Substitutions in a minibinder directed at an acyl-CoA thioesterase

The target was an acyl-CoA thioesterase from an Actinomycetes bacterium. Its site comprised an exposed β-strand with a neighbouring helix and loops, and the 66-residue binder laid a strand of its own alongside. All structures and binding changes were computed by prediction, and none was measured.

Target sequence: MPRHQETFRVMWADTDASGRIYFAAIFRWVEAVETGLFRALGTDIFTTGQLPRVHVEADYRLPLRFDDQVELEMTVAKLGTSSLGFQWVGRRDDQVAFEGSHTIVFIGEDGVSAPIPSRERGLLDPAA

Starting binder sequence: DDDYDDEDGHLTFEVIIRLRDEFDPEEQEEFLEQAAELAEEMARDFLEEFPGRVREENILVRVILD

Modelled complex:
């Protein structure tokens, strides 16, 4: 199953006045890595299709602060008919600081869920 | 398979945020408030982004101190 990793550094813009990360910053990183995963696979579906996130789980384990460096690894964990599940882990100094999963749904031209296009399915599951 | 549409074709939205055991009690209290506000904001944004595609009864939000 495909995977992608990016490294982020906690910036002041990601934190409150005391330097503690806002939880929302982690989700912006997750979105960036998801986009990077699609780009690495060779698809621009993230620019042309609606891909609502219908399920999100996140576990926070360690506090993060200004200037911490985080390696965020994302893996395609589940490939449904119209849905795509991701798992991800964020590590600071090789310790898990947060981890989670989310699911997106592919929306067709009529605004309802539709099967993942054959091209993208082939990129996501090349062994099939 | 994964069915993220209800019986009427409306989308579902579920968010679960957990704080694990590496935070002191004050951090835990602040986490609960921030996570609840974030989860509600995410749900509101989902409703606004996909109008007519999701019902409030299909939104599940949980924030867990574990």
């Amino acid at each position: 199953m495909p995977r992608h990793q990016e490294t982020f550094r906690v910036m002041w813009a990601d934190t409150d006045a005391s330097g503690r990360i806002y939880f929302a910053a982690i989700f912006r990183w997750v979105e960036a890595v998801e986009t990077g995963l699609f780009r690495a696979l060779g698809t621009d579906i993230f620019t042309t299709g609606q891909l609502p996130r219908v399920h999100v789980e996140a576990d926070y384990r360690l506090p993060l602060r200004f200037d911490d460096q985080v390696e965020l690894e994302m893996t395609v964990a589940k490939l449904g008919t119209s849905s795509l599940g991701f798992q991800w882990v964020g590590r600071r100094d090789d310790q898990v600081a947060f981890e989670g999963s989310h699911t997106i749904v592919f929306i067709g031209e009529d605004g309802v869920s539709a099967p993942i296009p054959s091209r993208e399915r082939g990129l996501l599951d090349p062994a099939a | 398979d994964d069915d993220y549409d209800d019986e009427d074709g409306h989308l579902t939205f579920e968010v679960i945020i957990r704080l694990r055991d590496e935070f002191d009690p004050e951090e835990q209290e602040e986490f609960l408030e921030q996570a609840a506000e974030l989860a509600e904001e995410m749900a509101r944004d989902f409703l606004e982004e996909f109008p007519g595609r999701v019902r409030e009864e299909n939104i599940l939000v949980r924030v867990i101190l574990d």

The first design introduced Ile17Leu into the binder's strand, and predicted binding was greatly improved. Isoleucine had only grazed target Ala58, whereas leucine packed against target Phe27. Branching farther from the backbone probably let it reach the aromatic ring. Although binder Asp1 and Glu14 each lost a hydrogen bond, this became the running best.

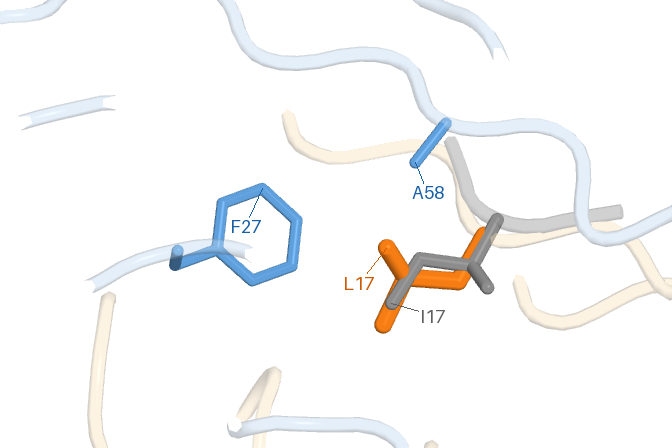
Ile17Leu beside target Phe27 and Ala58, with the old side chain gray, the new one orange and target residues blue. Only one of the repeated predictions is pictured each time, with dashes for its possible hydrogen bonds; only those that persist from model to model count as bonds in the text.

Glu14Ser left predicted binding unchanged. Serine replaced packing on target His55 with a hydrogen bond to it, while the backbone stayed paired with target Val54 and Val56. Only designs that improved on the running best were carried forward.

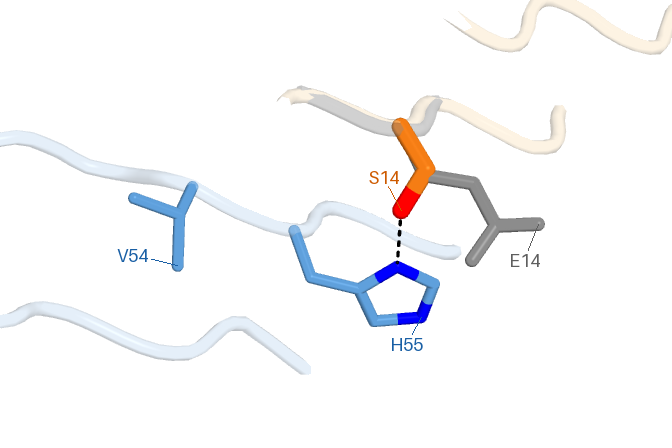
Glu14Ser with target Val54 and His55.

Glu14Arg likewise made no difference to predicted binding. Arginine kept both the backbone bonds and the packing on target His55. Tolerance of acidic, small and basic residues suggested that this position contributed mainly through its backbone.

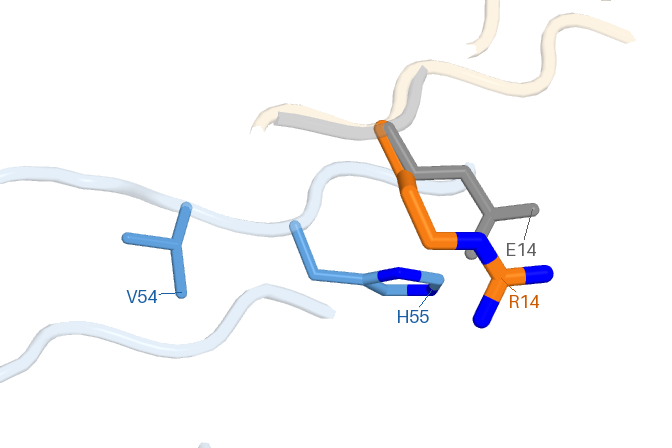
Glu14Arg with target Val54 and His55.

With Glu26Met, in the binder's helix, predicted binding was unchanged. A salt bridge to target Arg20 gave way to a glancing contact, so that charge pair appeared dispensable.

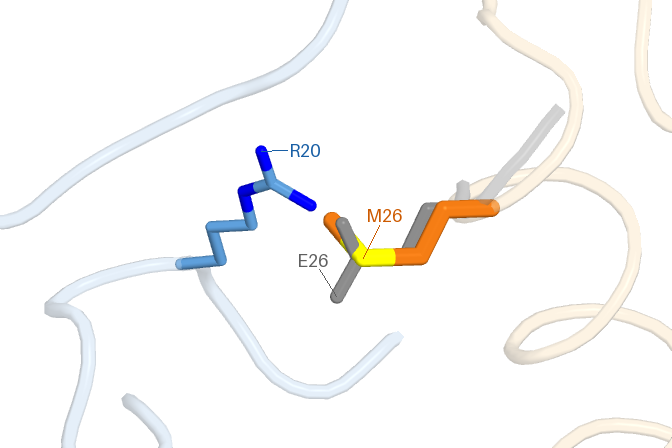
Glu26Met near target Arg20.

Phe13Leu also left predicted binding level. The ring had rested on target Arg53 and Val54, and leucine retained only the valine contact, which a smaller hydrophobic group apparently served adequately.

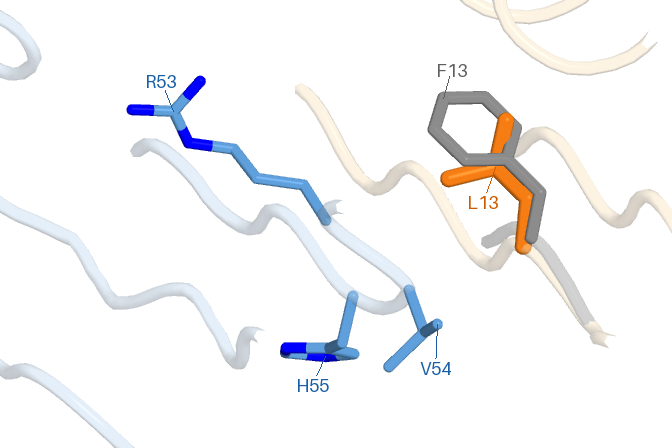
Phe13Leu beside target Arg53, Val54 and His55.

The combination of Arg18Ile, Glu26Trp and Leu38Glu greatly reduced predicted binding. Ile18 kept the strand pairing but forfeited salt bridges to target Glu57 and Asp59. Trp26 found no stable partner in place of target Arg20. Glu38 lost leucine's contact with target Phe27 and put a charge against target Phe23 and Ala24. The changes at 18 and 38 were both plausible causes, but neither was isolated.

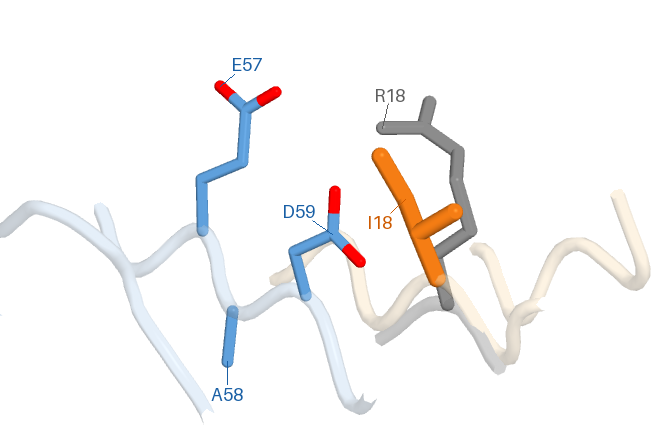
Arg18Ile opposite target Glu57, Ala58 and Asp59.

Predicted binding was unchanged by Arg20Tyr. The binder's arginine had formed a salt bridge with target Asp59 while lying near the like charge of target Arg61. Tyrosine gave up the bridge, hydrogen-bonded to Arg61 and preserved the backbone bond to target Tyr60, so gains and losses may have cancelled.

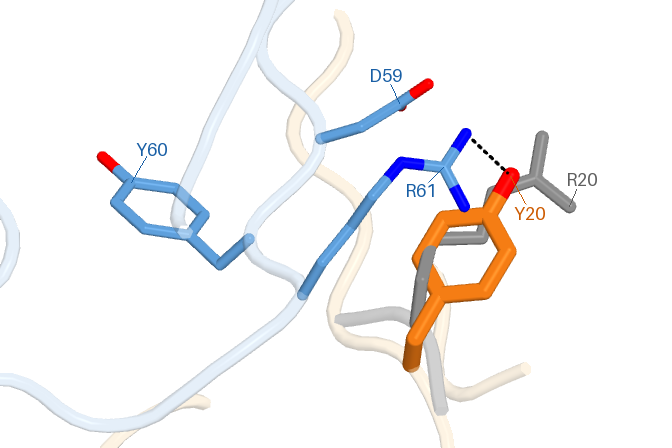
Arg20Tyr with target Asp59, Tyr60 and Arg61.

Glu30Val had no appreciable effect on predicted binding. It removed a negative charge near target Asp16, but valine only brushed target Arg20 and Phe23. Any repulsion relieved was probably weak.

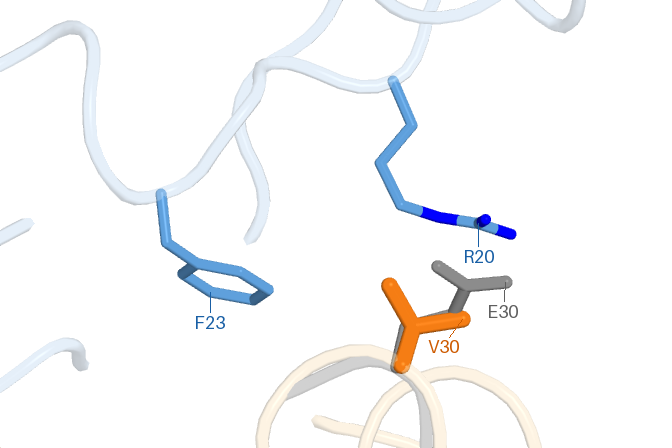
Glu30Val near target Arg20 and Phe23.

When Glu27Gln, Phe31Tyr and Arg53Tyr were combined, predicted binding was sharply reduced. Gln27 settled against target Arg20, which glutamate had scarcely reached, while Tyr53 largely withdrew from target Gly111. Phe31 had packed on target Phe23 and Tyr60, but Tyr31 made only marginal contacts. Its hydroxyl may have suited this aromatic patch poorly, though the three effects could not be separated.

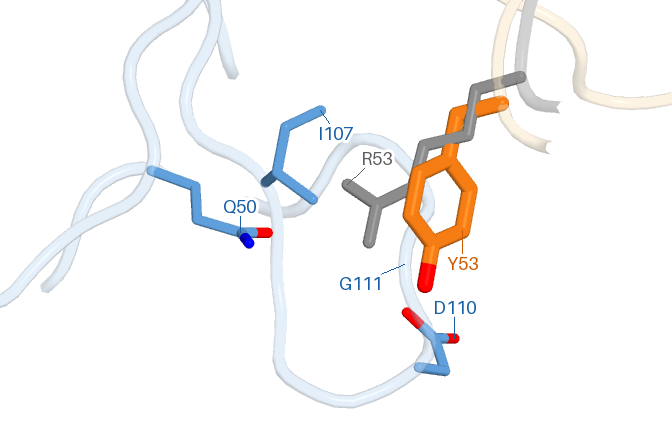
Arg53Tyr among target Gln50, Ile107, Asp110 and Gly111.

Asp3Asn, Ile16Met and Phe46Gly together caused a large reduction in predicted binding. Position 3 had no lasting contact before or after, and Met16 reproduced isoleucine's backbone pairing and packing on target Glu57. Gly46 abandoned target Pro52 and Val54, and glycine also tends to destabilise helices, making it the likeliest cause. However, binder Arg18 also lost its bridge to target Glu57.

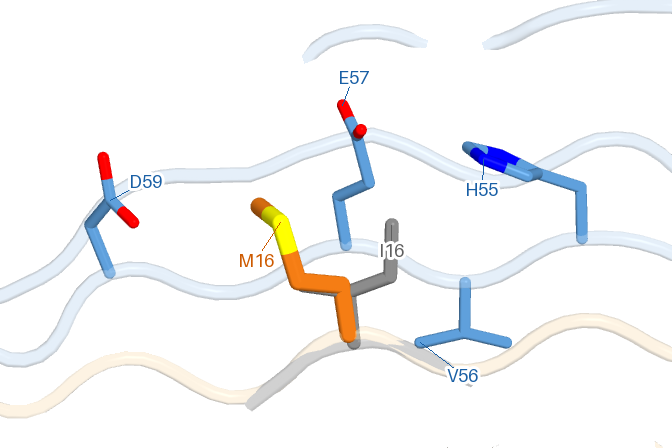
Ile16Met alongside target His55, Val56, Glu57 and Asp59.

The next design combined Asp5Ile, Glu22Ser and Phe23Tyr, and predicted binding was improved. Ile5 traded a hydrogen bond to target Ser113 for hydrophobic packing on target Val105. Ser22 bonded to the backbone of target Arg61, where glutamate had made no consistent contact. Tyr23 kept the ring's packing along target Tyr60 to Pro63, reached target Phe23 and hydrogen-bonded to the backbone of target Leu62. Binder Asp3 also gained a salt bridge to target Lys78. No one substitution could be credited, and all three entered the running best.

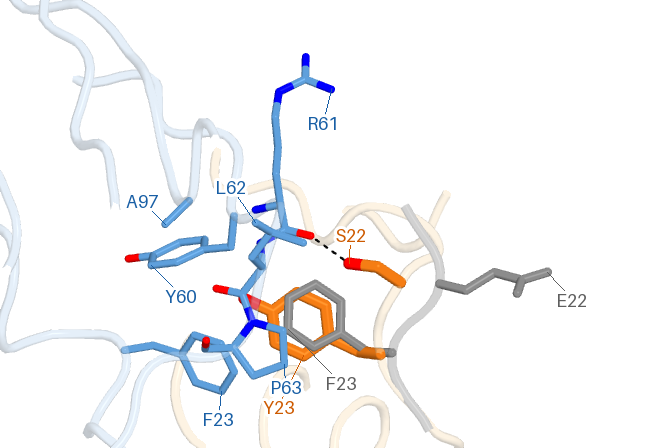
Phe23Tyr and Glu22Ser near target Phe23 and the stretch from Tyr60 to Pro63.

Arg20Lys improved predicted binding further and joined the running best. Lysine packed on target Asp59 without arginine's salt bridge, kept the backbone bond to target Tyr60 and remained near the positive target Arg61. Binder Arg18 gained packing on target Glu57, while binder Ser22 lost its new hydrogen bond. These contacts did not clearly explain the gain.

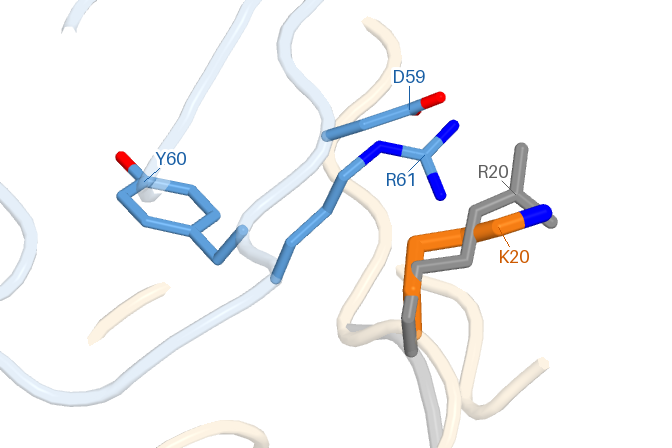
Arg20Lys with target Asp59, Tyr60 and Arg61.

After Phe50Tyr, predicted binding was unchanged. Either ring lay against target Gln50 and Pro52, and the added hydroxyl formed no hydrogen bond to the target.

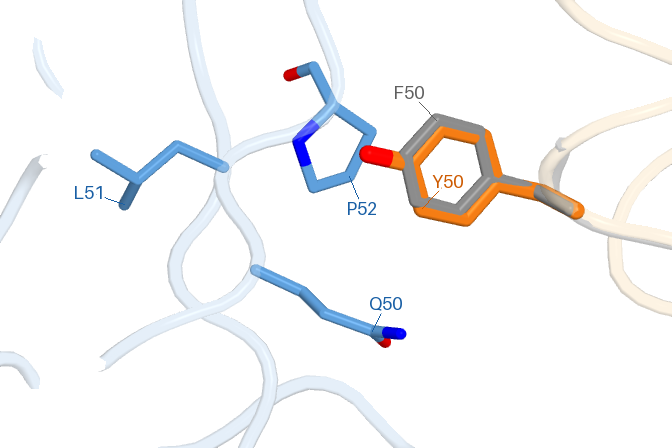
Phe50Tyr beside target Gln50, Leu51 and Pro52.

Predicted binding was reduced when Phe13Tyr, Leu38Val and Arg55Lys were introduced together. Tyr13 still packed on target Val54, and neither residue at binder position 55 engaged the target consistently. The shorter Val38 retained target Ala24 but no longer reached target Phe27. This echoed the design containing Leu38Glu and implicated that contact without proving its role.

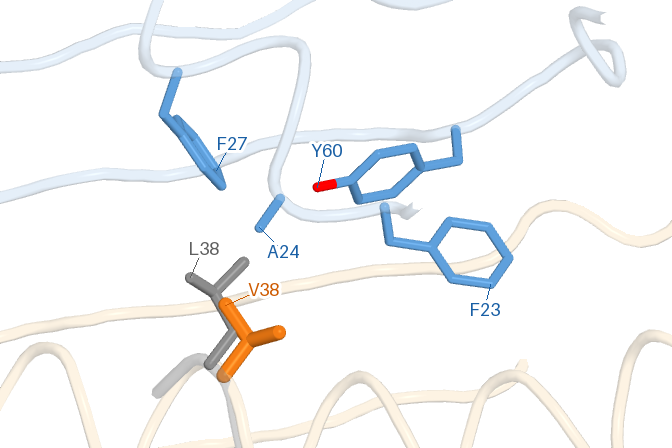
Leu38Val facing target Phe23, Ala24, Phe27 and Tyr60.

Glu14Leu, Val15His and Arg18His together greatly reduced predicted binding. Leu14 preserved the contacts of an already tolerant position. His15 pressed a larger, polar ring against target Val56, which valine had hardly touched. His18 hydrogen-bonded to target Glu57 but lost the salt bridges to it and to target Asp59, and binder Asp2 lost bonds to the backbone of target Thr81 and Ser82. Lost charge pairing, an ill-suited His15, or both could have been responsible.

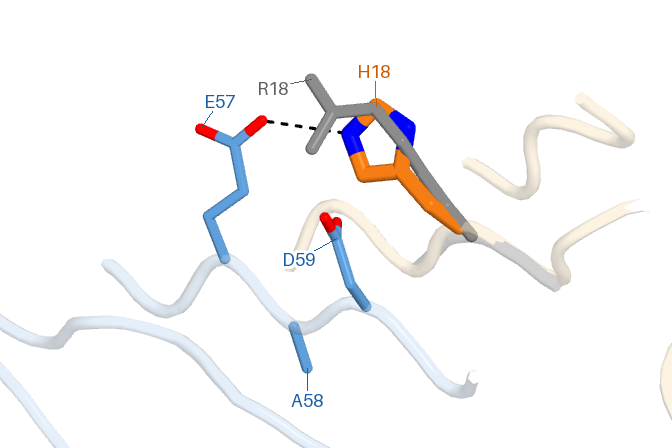
Arg18His opposite target Glu57, Ala58 and Asp59.

Arg53Leu left predicted binding unchanged. A hydrogen bond to the backbone of target Gly111 was exchanged for packing on target Val112, suggesting that arginine was not essential here.

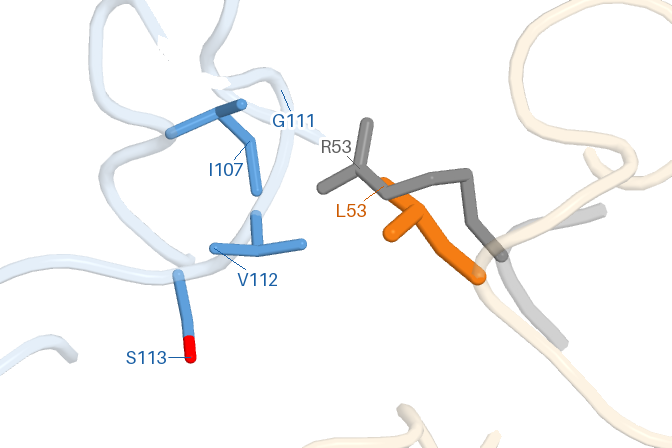
Arg53Leu near target Ile107, Gly111, Val112 and Ser113.

The best design overall carried Asp5Ile, Ile17Leu, Arg20Lys, Glu22Ser and Phe23Tyr. Its interface was modelled with confidence, and its predicted binding was greatly improved over the start.

Final binder sequence: DDDYIDEDGHLTFEVILRLKDSYDPEEQEEFLEQAAELAEEMARDFLEEFPGRVREENILVRVILD

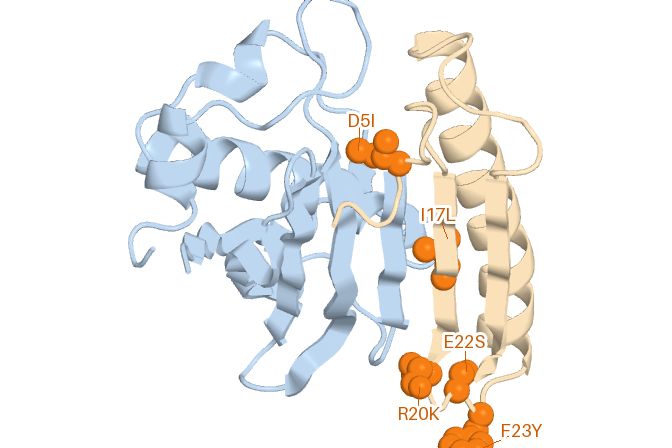
The final complex, with the target pale blue, the binder pale orange and side chains differing from the start as orange spheres.

The predictions favoured a binder strand whose positions 14, 16, 18 and 20 paired through the backbone with target Val54, Val56, Ala58 and Tyr60. The clearest side-chain preferences were leucine at 17, reaching target Phe27, and lysine at 20. Evidence from combined substitutions also favoured arginine at 18 opposite target Glu57 and Asp59, leucine at 38 against target Ala24 and Phe27, and phenylalanine at 31 on target Phe23 and Tyr60 and at 46 on target Pro52 and Val54. Ile5, Ser22 and Tyr23 in the binder were supported only as a group.

Binder positions 14, 26, 30, 50 and 53 tolerated the substitutions tried singly, as did 13. The changes to avoid, on the less certain evidence of the combinations, were removing the positive charge at 18, shortening the hydrophobic side chains at 38 and 46, and adding polar groups at 15, 31 or 38.